Q: The target is QacE from Deinococcus indicus: METTFYEGPGVTVTQTRFVSGRETYAIAGITSVSVAREPTLWTGPALLIIAGLAAWASSSWMIGVPAVMVGVLWGLLQPRDWVVSIRTASGEVKALTDRSEKRVQAVVDAISRAIVARG

The starting antibody Fv, numbered sequentially along each chain, is: VH: EVQLVESGGGLVQPGGSLRLSCAASGFTGPLGPSHWVRQAPGKGLEWVASINFYDDGTYYADSVKGRFTISADTSKNTAYLQMNSLRAEDTAVYYCARRDPNSDTPYAFAYWGQGTLVTVSS VL: DIQMTQSPSSLSASVGDRVTITCRASQSTDYPVAWYQQKPGKAPKLLIYSASNLYSGVPSRFSGSRSGTDFTLTISSLQPEDFATYYCQQTYSEDTLRVTFGQGTKVEIK

Here is the predicted structure of the unmutated complex.
């Protein structure tokens, strides 16, 4: 029987395979695995902050100050997902993105154990 | 041999609470997901909740979200279903279920407990 | 959500008959389908997984097939122990662990 190291919605890690969604990666083809966190997307918030500052500079503080505050809060309160990154012959791949750090850590740990079991 | 044993069912008034347990034995290796499925008298099967022992992920049907809490004790290989704010429509036999670890289908439930009856009645 | 519509809701048959039960998914999907048998007072028993794979210990008279969104359970020659209620089940492999059962088909003696 093949050893299972992780099992969850849309993800399975066994001694020979890492399945994520519709992708299957051979454990033999993975050279490293890591945990990363997606960076905050500041594009939208930055545009709003810039527009708010421009309105404030144009003596429209009743519009500008609220706009800056909304932009800052949008960027600071933005949820940030966790990512399983694997390195294969074709390069580095974001194999799984999830909100739960605990799930991402469990998957990374499972892939690491599968790599060690490979020999 | 794999066995699942539910317990904790009984009679409770509307608005009351019960805690169900599903003790698993005979499983070898890491714990996989545990599922709760209920069946109202004379009705079909309804999935209720699941917990993934690998990452403590929890999942709920919309009909019970906010009222039921699933949890697990991995040292005892036991899943728990805390049922709060019970309603008459929660009256059912509650089963726990798990997949066969030798199957490639993660959510085909090969192992079922005997069921525990929960009756919510004035 | 994917709904599983099972038909017929009941049927009457004699021992030896060929019985066909259909389960239709509300959307086209690659997600696995399983079939269960349940006798009164008992827990469900897994018959078929992944639409067509016979579970260990299940008699070969049971078979499953898929055509698009239609999933079929067939009993080639009904036996006395096959009078029970049958359920189909589908799950999402990429989303939350949401599982959907059909409403059931009761197979009765004629």

A: All structures and binding outcomes here come from computer prediction, with nothing measured.

Q: What does VH N52→R + Y54→I do?

A: This design is expected to be a weaker binder than the start. In the parent, VH N52 hydrogen-bonds to the backbone of target E7, and VH Y54 lies against target F5, Y6 and E7. The mutant cannot be placed reliably on the target. A long arginine may be unable to make asparagine's close hydrogen bond, but either mutation could be responsible.

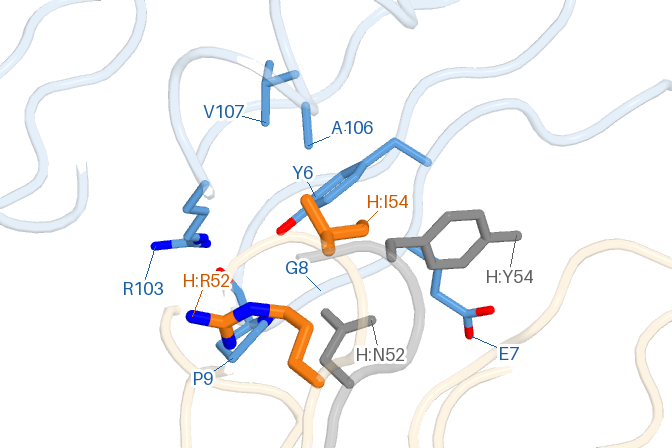
VH N52→R + Y54→I laid onto the parent's pose near target Y6, E7 and G8, with old side chains gray, new ones orange and target residues blue. Dashes in these pictures mark polar contacts in a single prediction; the description keeps to bonds found in a majority of the models.

Q: And VH Y107→G?

A: Predicted binding is essentially unchanged, so the parent stays. The tyrosine only grazes target G8 and P9, and glycine makes no lasting contact. Elsewhere, VH D104 gains a salt bridge to target R17, while VH D55 stops resting against target Y6. The ring seems dispensable in this parent.

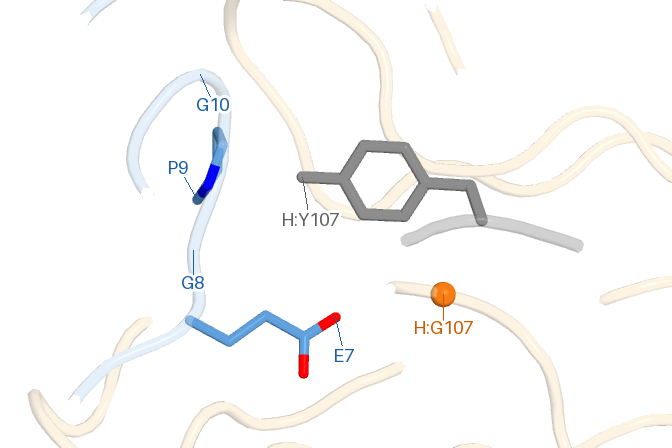
VH Y107→G beside target E7, G8, P9 and G10.

Q: How does VH N102→V + VL S93→D fare?

A: It brings a predicted loss. In the parent, VH N102 brushes target M1, and VL S93 forms a backbone-to-backbone hydrogen bond with target G10. That bond needs no particular side chain, though aspartate might disturb the loop presenting it. The mutant's pose is too uncertain to tell.

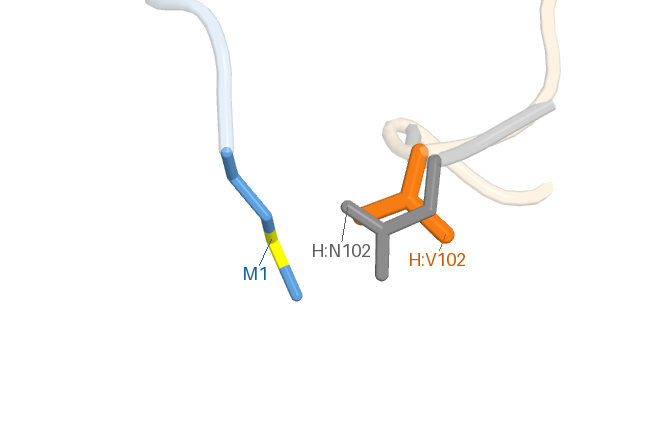
VH N102→V laid onto the parent's pose near target M1.

Q: What about VH N102→L alone?

A: This is also predicted to diminish binding, with no dependable pose. Asparagine's faint contact with target M1 does not explain the drop. Since valine and leucine both appear in losses, this CDR-H3 position may prefer a polar side chain.

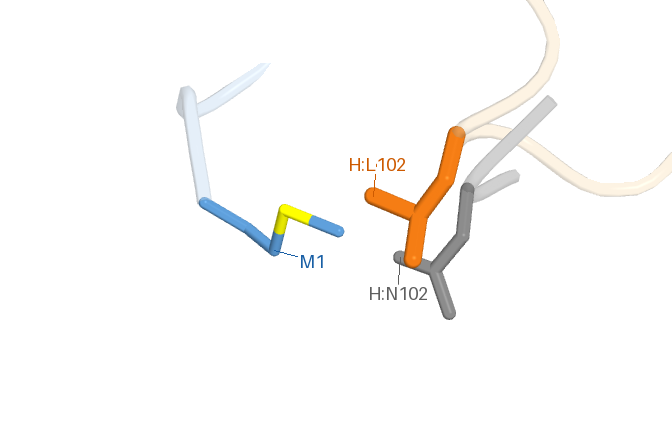
VH N102→L near target M1.

Q: What happens with VH P33→Y + D56→E?

A: The pair gives a large predicted gain and becomes the parent. VH P33 sat against target E7, whereas the tyrosine lies against target G8. Glycine leaves the backbone exposed, which may suit a flat ring. VH E56 keeps the salt bridge to target K102, with less packing. VH P106 also meets target E7, and VL L97 loses contact with target P9.

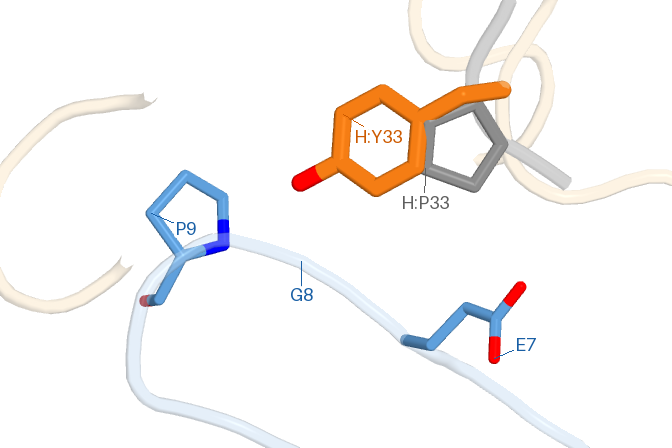
VH P33→Y beside target E7, G8 and P9.

Q: What follows from VH G32→P + D55→N?

A: The design is expected to be a much weaker binder, and its placement is uncertain. VH G32 only skims target E7, but VH D55 hydrogen-bonds to target Y6 and nestles against Y6 and R103. Asparagine removes a negative charge beside that arginine, while proline could strain CDR-H1. Their effects cannot be separated here.

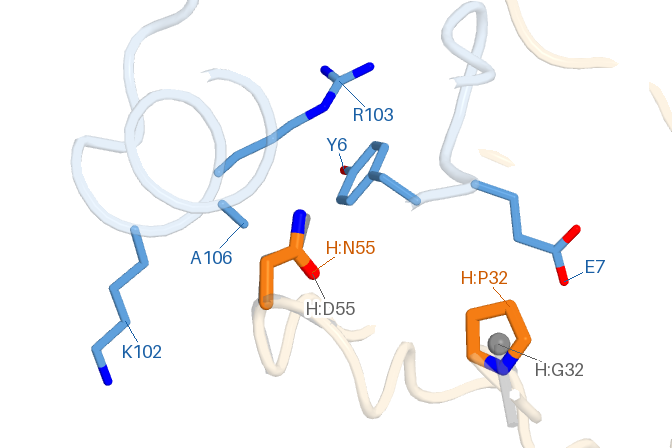
VH G32→P + D55→N laid onto the parent's pose near target Y6, E7 and R103.

Q: Does reversing one mutation, with VH E56→D, matter?

A: Predicted binding holds level, and the parent keeps E56. Either acid forms the salt bridge to target K102, so length seems unimportant here. This design is simply the start plus VH P33→Y, which points to the tyrosine as the source of the earlier gain.

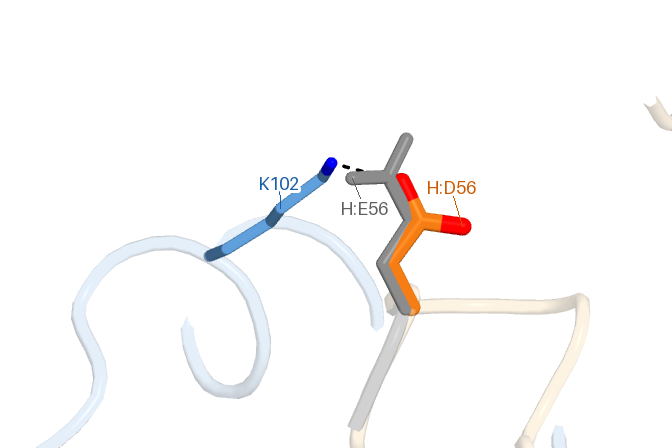
VH E56→D beside target K102.

Q: How about VH D55→E + Y107→L?

A: The result is a large predicted loss, without a trustworthy pose. Glutamate keeps the charge of VH D55 but extends it, perhaps spoiling the hydrogen bond to target Y6. VH Y107 has only marginal contact with target G8 and P9 and tolerated glycine earlier, making position 55 the likelier cause.

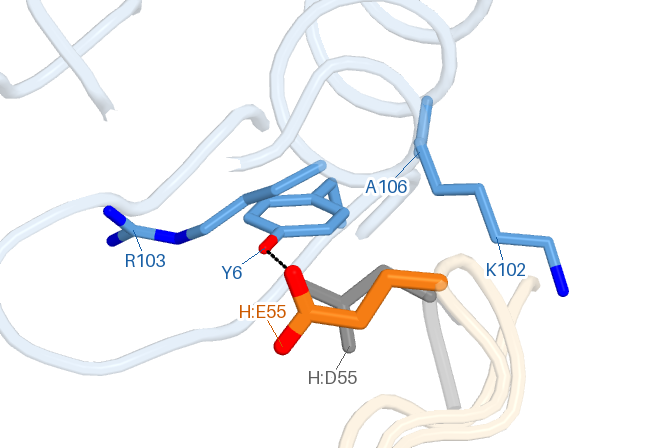
VH D55→E near target Y6, K102 and R103.

Q: And VH D55→E + VL S93→W?

A: Binding is again predicted to fall sharply, and no clear pose emerges. A bulky tryptophan could disrupt the backbone bond from VL S93 to target G10. Still, VH D55→E is common to both designs, suggesting that charge alone is insufficient beside target Y6 and R103.

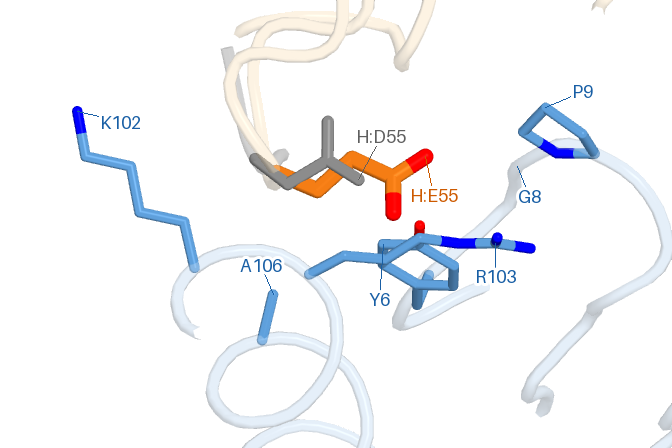
VH D55→E laid onto the parent's pose near target Y6, K102 and R103.

Q: What does VH R99→S + VL E94→D do?

A: It makes little predicted difference, and neither mutation is kept. Serine gives up the salt bridge from VH R99 to target E7. VL D94 makes a backbone-to-backbone hydrogen bond with target G10, where glutamate only brushed P9 and G10. The changes may offset each other, or both may matter little.

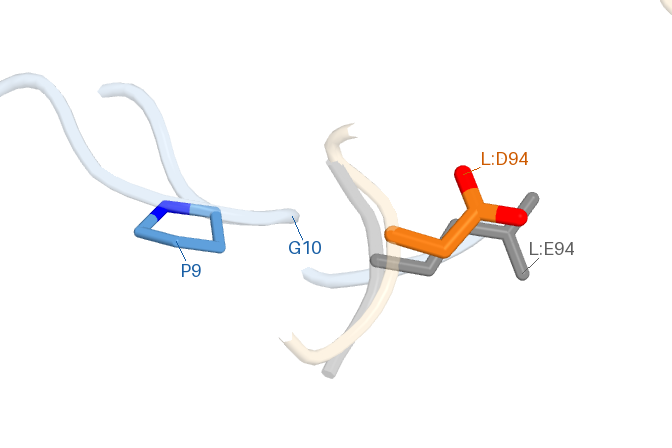
VL E94→D beside target P9 and G10.

Q: What about VH D55→W alone?

A: This single mutation is predicted to diminish binding greatly, leaving the pose unresolved. Tryptophan replaces the small acid that hydrogen-bonds to target Y6 with a large neutral ring, probably a poor fit beside target R103. Here the loss belongs to position 55 itself.

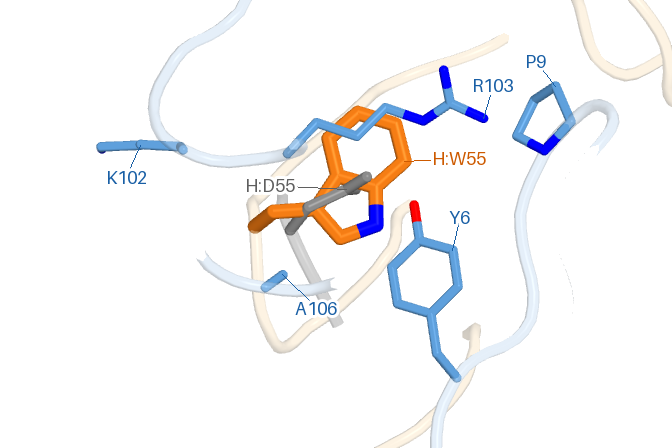
VH D55→W near target Y6, K102 and R103.

Q: How does VH D55→V + Y107→F compare?

A: It is expected to be a far weaker binder than the parent, again with no reliable placement. Valine is compact, but its side chain cannot hydrogen-bond to target Y6. Phenylalanine merely removes a hydroxyl from a residue hardly engaging target G8 and P9. Taken together, the position 55 designs suggest a need for both aspartate's charge and its short reach.

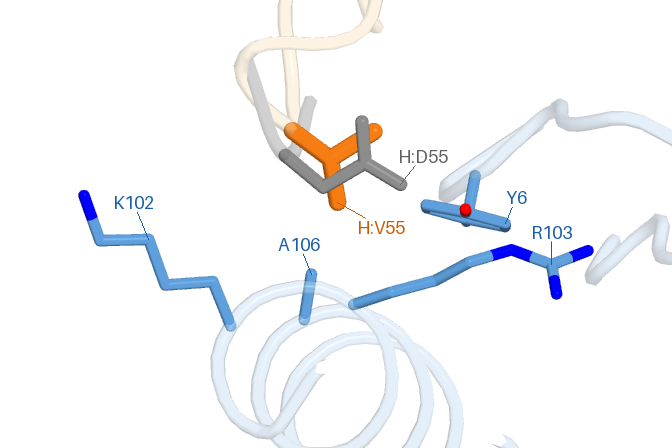
VH D55→V near target Y6, K102 and R103.

Q: What happens with VH Y54→D + VL D95→Y?

A: The pair is predicted to boost binding, and both mutations carry forward. VH D54 touches only target Y6, where tyrosine spanned F5 to E7. VL Y95 just grazes target P9, as aspartate did.

Around them, VH E56 settles against target K102, and VH Y107 gains packing and a backbone hydrogen bond with target E7. VH D55 loses its packing against target Y6, and VH P106 leaves target E7. The gain may come from this rearrangement, but neither mutation can be credited alone.

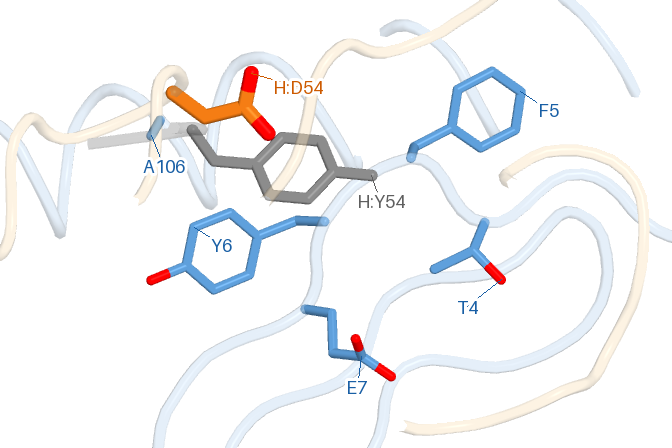
VH Y54→D beside target F5, Y6 and E7.

Q: And VH G32→L?

A: It yields a predicted gain and becomes the parent. Glycine has no persistent target contact, while leucine reaches target T4 and Y6. Its flexible hydrophobic side chain plausibly covers their nonpolar surfaces without the backbone restriction that proline would impose.

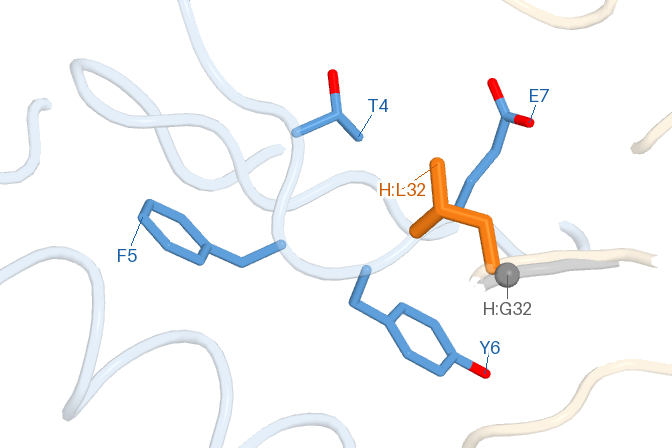
VH G32→L beside target T4, F5 and Y6.

Q: Which design is best overall?

A: The one carrying VH G32→L + P33→Y + Y54→D + D56→E + VL D95→Y. It is expected to be a much stronger binder than the start, and its interface is modelled with confidence.

Its sequence is: VH: EVQLVESGGGLVQPGGSLRLSCAASGFTGPLLYSHWVRQAPGKGLEWVASINFDDEGTYYADSVKGRFTISADTSKNTAYLQMNSLRAEDTAVYYCARRDPNSDTPYAFAYWGQGTLVTVSS VL: DIQMTQSPSSLSASVGDRVTITCRASQSTDYPVAWYQQKPGKAPKLLIYSASNLYSGVPSRFSGSRSGTDFTLTISSLQPEDFATYYCQQTYSEYTLRVTFGQGTKVEIK

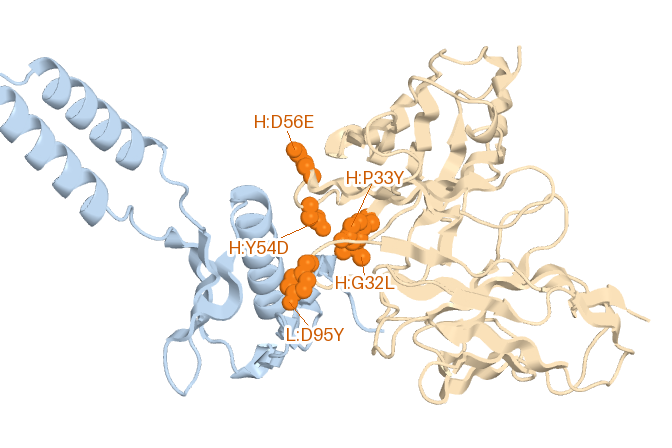
The final complex, with the target pale blue, the binder pale orange and side chains that differ from the start as orange spheres.

Q: What does this target want from a binder?

A: The predictions favor covering the target's N-terminal stretch, M1 to G10, while placing acids by its helical K102 and R103. The clearest preferences are a short acid at VH 55 for target Y6, an aromatic ring at VH 33 over target E7 and G8, and leucine at VH 32 against target T4 and Y6. At VH 56, either acid serves target K102.

Hydrogen bonds to the target's backbone support these contacts: VH N52 to E7, VH P101 and S103 to T4, and VL S93 and E94 to G10. In the final model, VH N102 also hydrogen-bonds to target T3, VH Y107 engages target E7 and G8, and VH R99 and D104 form salt bridges with target E7 and R17, respectively.

The predictions argue against lengthening or neutralizing VH D55, and against aliphatic side chains at VH 102. Changes to VH N52 or VL S93, and proline at VH 32, also warrant caution, although those predicted losses always involve a second mutation.